Target, General stress protein 26 from Bowdeniella (possibly a single domain of it): MTNETPTFADKVSGLHQCMFTTITPEGSLVSRPMGVQKVEGDAVYFLTDGQHDKTREIQNDAEVNLAFVESSLWVSASGRAVILHDEALKDELWNAFADGFFPDGKEDPNVVVVKVTVSSAEYWEQANKLSSLLQIVKGAVTDSPADPGESGKLSI

Starting design, a 68-residue minibinder: DDDDDFFFASPEDANRFLQRQARRFGIKSATIEFPPGEPLNPETLARYVALAIRALALLKRRREEEEQ

Computed backbone of the complex, before any changes:
Amino acid sequence: MTNETPTFADKVSGLHQCMFTTITPEGSLVSRPMGVQKVEGDAVYFLTDGQHDKTREIQNDAEVNLAFVESSLWVSASGRAVILHDEALKDELWNAFADGFFPDGKEDPNVVVVKVTVSSAEYWEQANKLSSLLQIVKGAVTDSPADPGESGKLSI
Amino acid sequence: DDDDDFFFASPEDANRFLQRQARRFGIKSATIEFPPGEPLNPETLARYVALAIRALALLKRRREEEEQ
């Protein structure tokens, strides 16, 4: 009774990239790696180009998936994204990575904040093997990992 | 095939594999958008494919739940 369900934030704080998946109006999926600027409780924050197709996709269907993978940890989170035009928050989130991605700097009006509020998340953690990326791909394709390790739901 | 462990030599190879998985899941299409200048060694490509396949599986599950 002393151990609580691990939280989403506990598992993903400190991870700097995830795969961000949106749904097109046609029902197709588009995924891209995106830099994680901040994780705070149930929210994940990103900076992105407000003119990119992903922004229009979010405005059409706010449901998104965020997927994190490290050598021994997979986290898959479902949530809803909103586009925020908040200059104070943009300034707070801005870092050296953003400088490399957005050459016109934080004054660029095309750069917007994306806030994803996570509603559910699952994790898979391999205690003693499967550091190979081949095993990760095989596990994802077969839906039957060779060593299931520790897995479960994350509290939000 | 198990014998071609790390055959994602290019973004095109990775997306070709992903499209095959989308068809297996009954999803019209799935695409990874690679940012310009992203290092694309085979380990990175495999990581991105695994993450995208997980998103496919979740979408399939969600569509099945909506039909119930």

The site is a face of the target's β-sheet and an adjoining helix. Binder strand 1 pairs with the sheet's edge at target L29 and S31. Binder helix 3 lies across target M19, A67 and V69, reaching the charged E63 and E122 and the helical V137 and V141. All structures and effects described here come from a structure prediction model's assessment of the interface, not from measurement.

## Design 1: D2E

Binder D2, in helix 1, forms a salt bridge with target K138. With the parent as the baseline, D2E leaves predicted affinity about level. E2 keeps no lasting target contact, which suggests the bridge contributes little. The change is not kept.

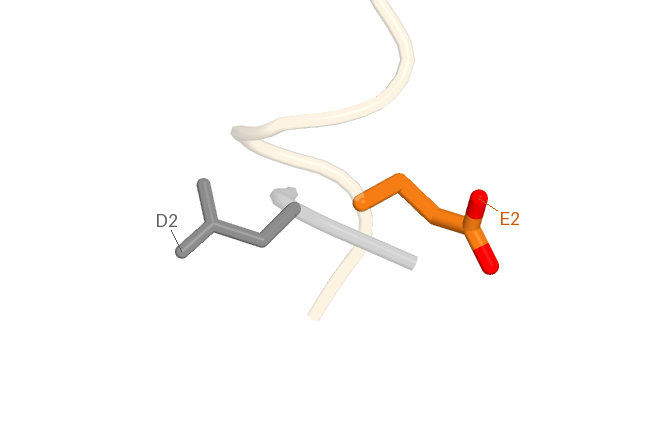
D2E, with the old side chain gray and the new one orange; target residues, blue in close-ups, are too distant to appear here. Each close-up shows one of several predicted models, with close polar atoms joined by dashes; the text goes by what most predictions agree on, which may be fewer bonds.

## Design 2: I32S

Binder I32, in strand 1, only grazes target S31. With I32S, the binder is predicted to hold the target far less firmly, and no reliable pose emerges. So slight a contact cannot explain this; isoleucine's hydrophobic bulk may instead support the binder's own fold.

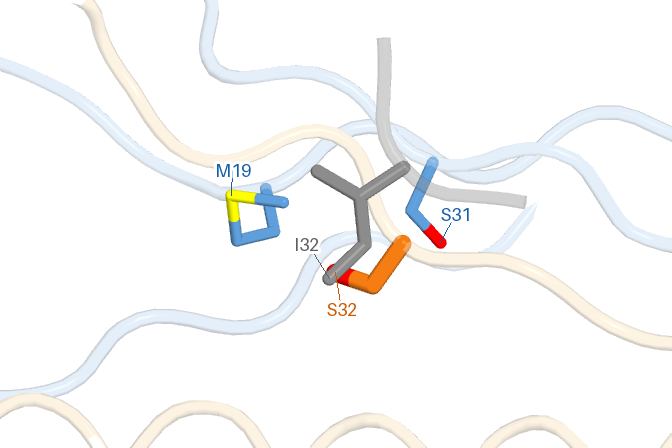
I32S beside target M19 and S31.

## Design 3: R47E

Binder R47, in helix 3, rests against target V69. R47E is predicted to favor complex formation. E47 keeps that contact, reaches target L133 and forms a salt bridge with target K129. An acid probably suits the neighboring lysine better than another positive charge does. This design becomes the parent.

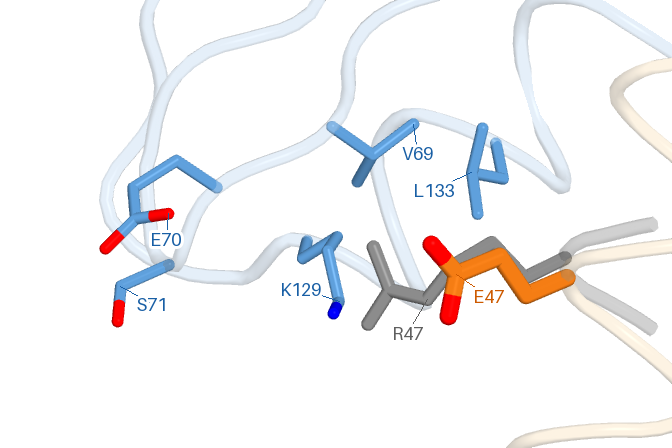
R47E with target V69, K129 and L133.

## Design 4: K28M/I32A/L58F

All three binder residues touch the target lightly: loop residue K28 at S28, I32 at S31, and helix 3 residue L58 at N65, S76 and S78. Relative to the parent, the changes sharply lower predicted affinity, leaving no dependable pose. Given I32S, lost bulk at position 32 is a plausible cause, though it is not isolated.

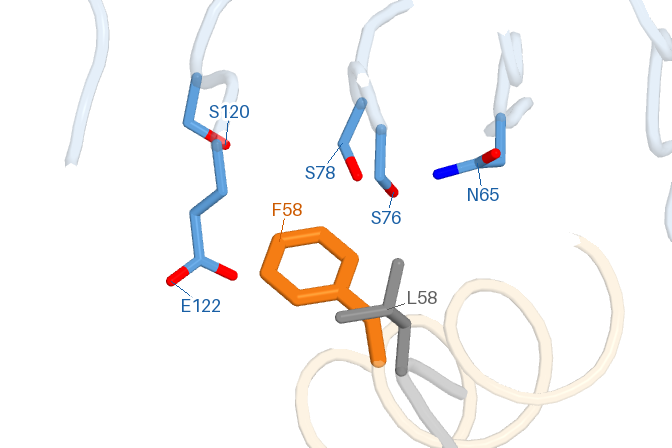
L58F near target N65, S76 and S78.

## Design 5: I27L/E33D/A50L

Binder loop residue I27 brushes target G27 and S28, and A50 in helix 3 meets target L133. In strand 1, E33 contacts target V30, pairs with S31 and forms a salt bridge with R32. With these changes, the modelled binder holds the target less firmly.

L27 reaches target L29, and L50 adds target L134 and V137, but D33 retains only the backbone pairing. Aspartate's shorter reach may cost more than the leucines add.

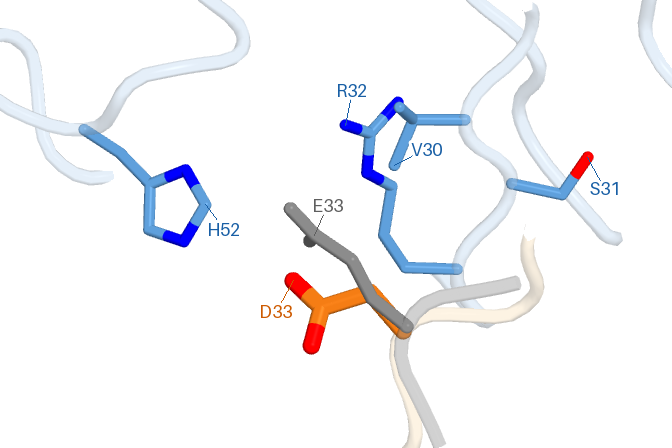
E33D with target V30, S31, R32 and H52.

## Design 6: T31V/V49A/L51Q

Binder T31 pairs through its backbone with target L29 and S31. In helix 3, V49 has no regular target partner, while L51 sits on target M19, A67, V69 and W74. The combination is predicted to disfavor complex formation.

V31 keeps the pairing and adds target V30, A49 stays off the interface, and Q51 loses target W74. Interface packing or the binder's internal packing could be responsible.

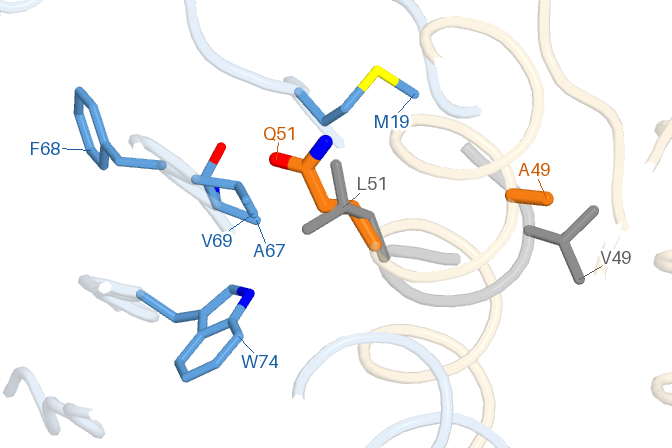
L51Q and V49A with target M19, A67, V69 and W74.

## Design 7: E33D/Y48H/R62I

Binder E33 and R62 form salt bridges with target R32 and E63, respectively, and Y48 in helix 3 covers target M19 and P33. Against the parent, the changes greatly reduce predicted affinity. No trustworthy pose remains. Disturbing both charge pairs while shrinking an aromatic ring may remove too much support at once.

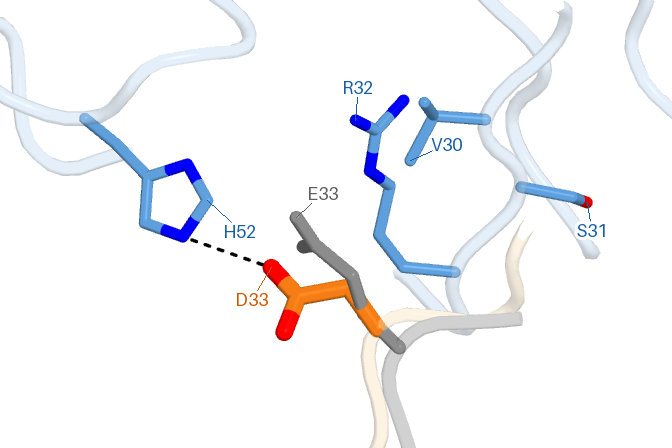
E33D alongside target V30, S31 and R32.

## Design 8: T31V/P35M/R54V

Binder T31 pairs with the target's edge strand, and loop residue P35 lies against target P33. R54, in helix 3, contacts target W74, W124 and I136 and forms a salt bridge with E122. With these changes, the binder is expected to hold the target less firmly.

V31 preserves the pairing, but M35 only skims target P33, and V54 has just a faint contact with target S76. Losing arginine's reach and charge is a likely contributor.

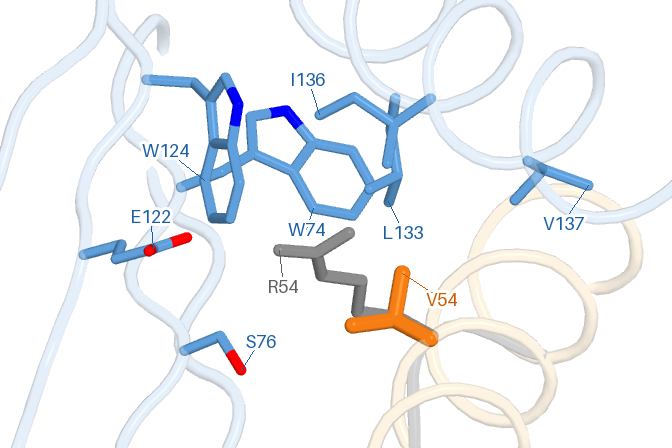
R54V with target W74, S76, E122 and W124.

## Design 9: L51Q

Binder L51, on target M19, A67, V69 and W74, now changes alone. L51Q is predicted to leave complex formation essentially unaffected. Q51 touches the same residues, so glutamine apparently fills the space adequately. This points to T31V, V49A or a combined effect in design 6. The parent keeps L51.

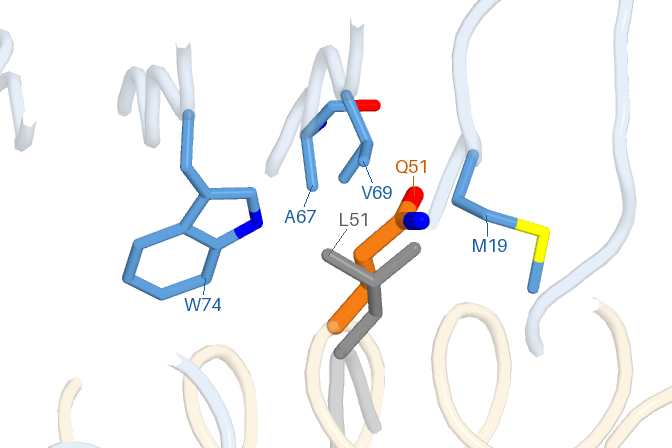
L51Q against target M19, A67, V69 and W74.

## Design 10: I32R

Binder I32, with its marginal contact to target S31, becomes a long, charged residue. Compared with the parent, I32R lowers predicted affinity steeply, and the pose is unresolved. Since small serine and large arginine both fare badly, the position probably needs a well-fitting hydrophobic side chain to hold strand 1 in place.

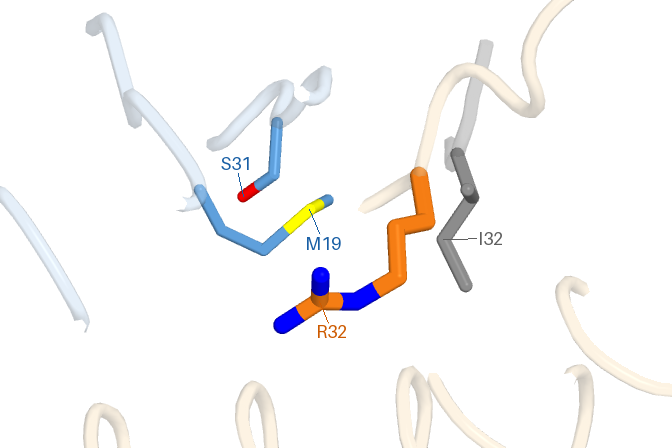
I32R beside target M19 and S31.

## Design 11: F6H/R54T/A55H

Binder F6, in helix 1, leans on target L134 and V137. In helix 3, R54 engages target W74, E122, W124 and I136, and A55 meets target T21 and N65. With the changes, the modelled binder holds the target much less firmly.

The pose shifts. H6 disengages, T54 keeps only target W74, and H55 adds a hydrogen bond to target N65. Lost packing, the missing salt bridge and crowding at position 55 could each contribute.

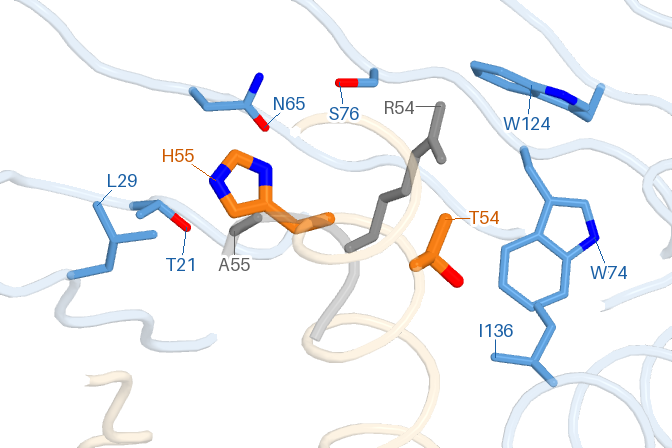
A55H and R54T with target T21, N65, W74 and W124.

## Design 12: I27Y/A46Y/A50M

Binder I27 lightly touches target G27 and S28. In helix 3, A46 has no stable target contact, and A50 meets target L133. The changes are expected to disfavor complex formation.

Y27 reaches target L29, Y46 finds target L130 and L133, and M50 moves to target V137. Meanwhile, binder E47 loses target V69 and binder I53 loses target V137, so the added bulk may displace existing packing.

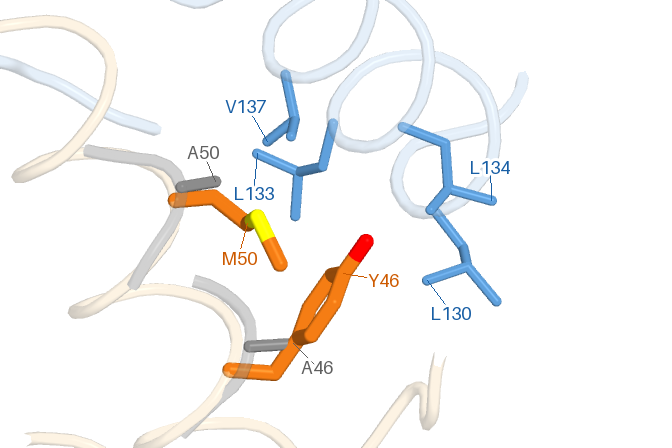
A50M and A46Y with target L130, L133, L134 and V137.

## Design 13: I27L/L58Q/R62S

Binder I27 skirts target G27 and S28, L58 grazes target N65, S76 and S78, and R62 in helix 3 pairs with target E63's charge. Relative to the parent, the changes lower computed affinity.

L27 contacts target L29, Q58 hydrogen-bonds to target N65 and S76, and S62 hydrogen-bonds to target E63. These polar contacts compete with water and may not repay the lost salt bridge.

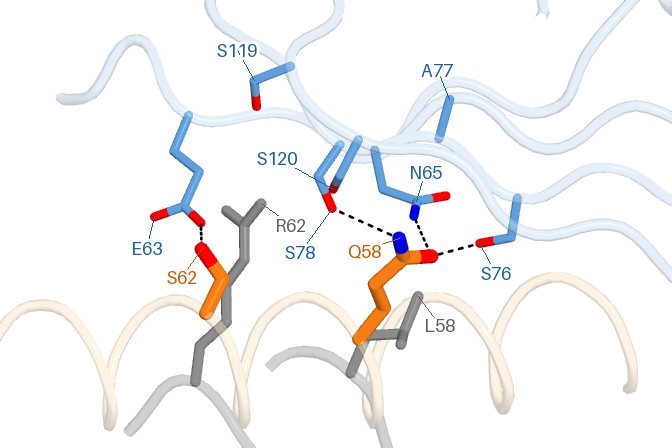
L58Q and R62S with target E63, N65 and S76.

## Design 14: D2E/A30F/E33M

Binder D2 has no persistent target contact in this parent. In strand 1, A30 just reaches target L29, while E33 contacts target V30 and S31 and forms a salt bridge with R32. With these changes, the binder is predicted to hold the target more firmly.

E2 remains free, while F30 spreads over target T21, L29, V30 and S31. M33 keeps the backbone pairing and lies along target V30 and R32. More nonpolar packing at the sheet's edge plausibly explains the gain. All three changes pass into the new parent.

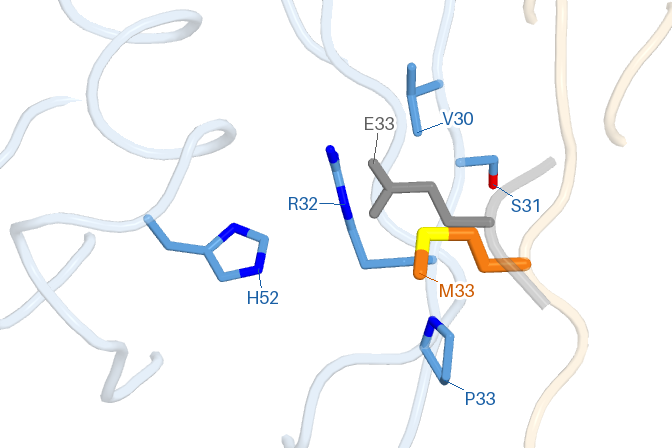
E33M with target V30, S31, R32 and H52.

## Design 15: M33E

Binder M33, lying along target V30 and R32, reverts to glutamate. M33E is predicted to strongly disfavor complex formation. The salt bridge to target R32 returns and the backbone pairing persists, though binder Y48 loses target V69. This isolates methionine's value in the present parent, where nonpolar packing seems worth more than the charge pair.

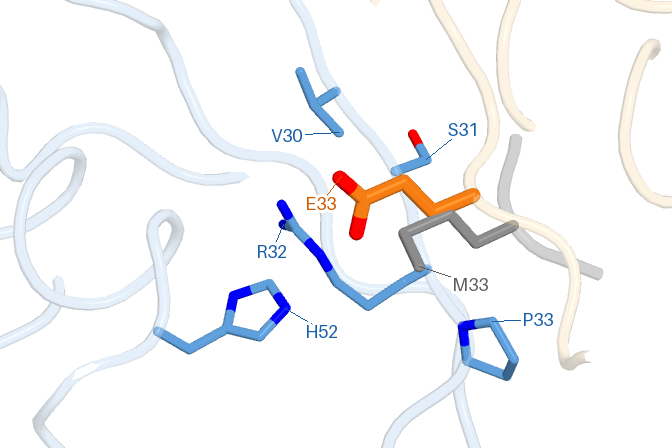
M33E with target V30, S31, R32 and H52.

## Design 16: A55S

Binder A55 sits against target N65. With the parent as the baseline, A55S greatly lowers predicted affinity. S55 keeps the contact and adds a hydrogen bond to the same residue, so the contacts do not explain the loss. A snug, water-poor space could suit alanine better than either serine or histidine.

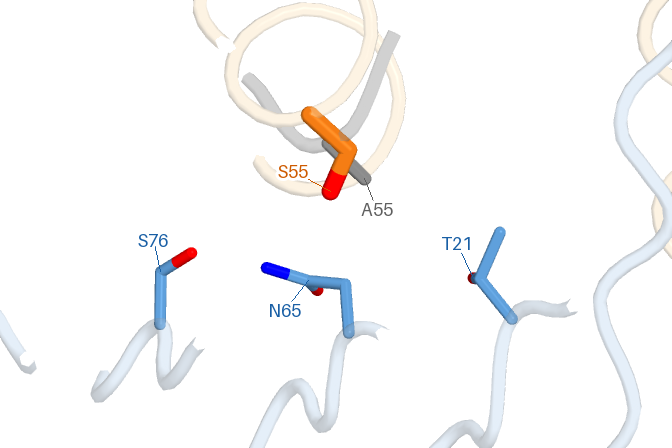
A55S among target T21, N65 and S76.

## Design 17: D5E/F8R/T31V

Binder D5 in helix 1 and F8 in a loop lack consistent target contacts, while T31 pairs with target L29 and S31. With the changes, the binder is expected to hold the target far less firmly. It has no well-defined pose. Replacing F8 with a charged residue might disturb the fold, but T31V also appears only in designs that lose ground.

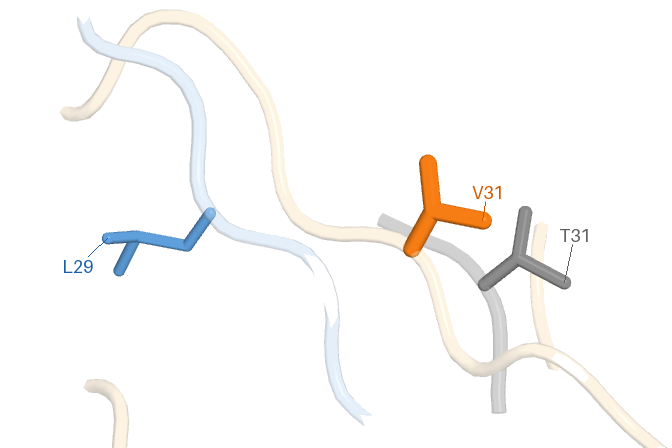
T31V next to target L29.

## Design 18: L51Q/A57R/L59I

In binder helix 3, L51 now contacts target A67, V69, W74, W124 and I136, and A57 meets target A140. L59 nestles among target T21, I23, E63, V64 and N65. The combination is predicted to heavily disfavor complex formation.

Q51 gains target M19 but loses both tryptophans and I136, and I59 contacts only target L29. R57 forms a salt bridge with target D143, while binder E47 loses its bridge to target K129. Helix 3 probably seats less well, and the earlier tolerance of L51Q may not carry over to this setting.

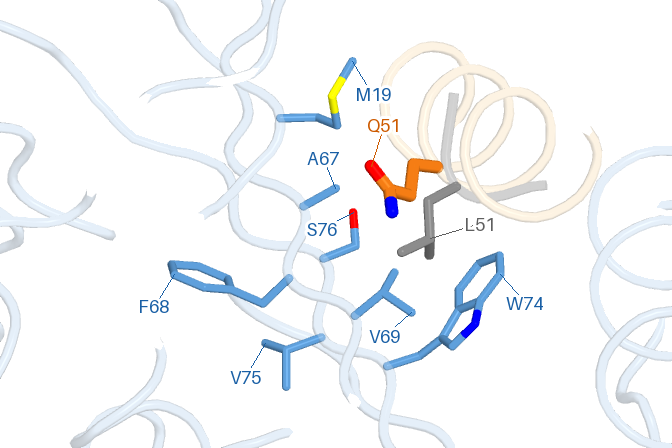
L51Q with target M19, A67, V69 and W74.

## The overall best design

Design 14, carrying D2E/A30F/E33M/R47E, is the best and is predicted to bind far better than the start.

Final sequence: DEDDDFFFASPEDANRFLQRQARRFGIKSFTIMFPPGEPLNPETLAEYVALAIRALALLKRRREEEEQ

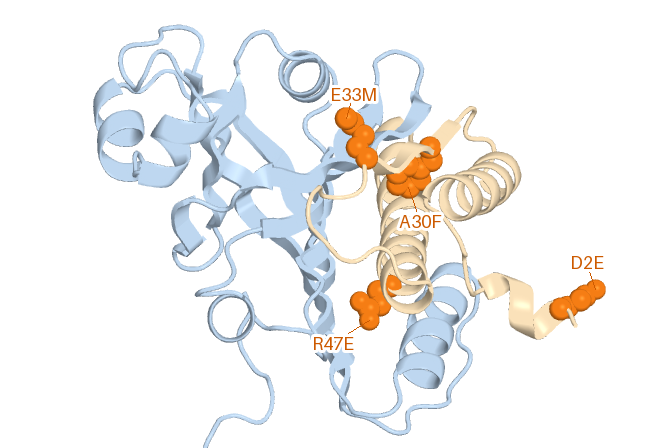
The final complex, with the target pale blue, the binder pale orange and side chains that differ from the start as orange spheres.

## What this target wants

The predictions favor a binder strand paired with target L29 and S31, with methionine at binder position 33 and isoleucine retained at 32. F30 adds packing, although its contribution is never isolated, and D2E appears incidental.

On binder helix 3, they favor glutamate at 47, facing target K129, and alanine at 55. Position 51 covers the hydrophobic patch around target A67 and V69 and tolerates glutamine as a lone change in an earlier parent. Combined changes suggest, less certainly, keeping aromatic Y48, leucine at 59, and arginines at 54 and 62 opposite target E122 and E63.

The predictions argue against polar residues at binder positions 32 and 55, acids at 33 and, more tentatively, valine at 31 or extra bulk at 27, 46 and 50. A new hydrogen bond or salt bridge does not by itself signal better predicted binding.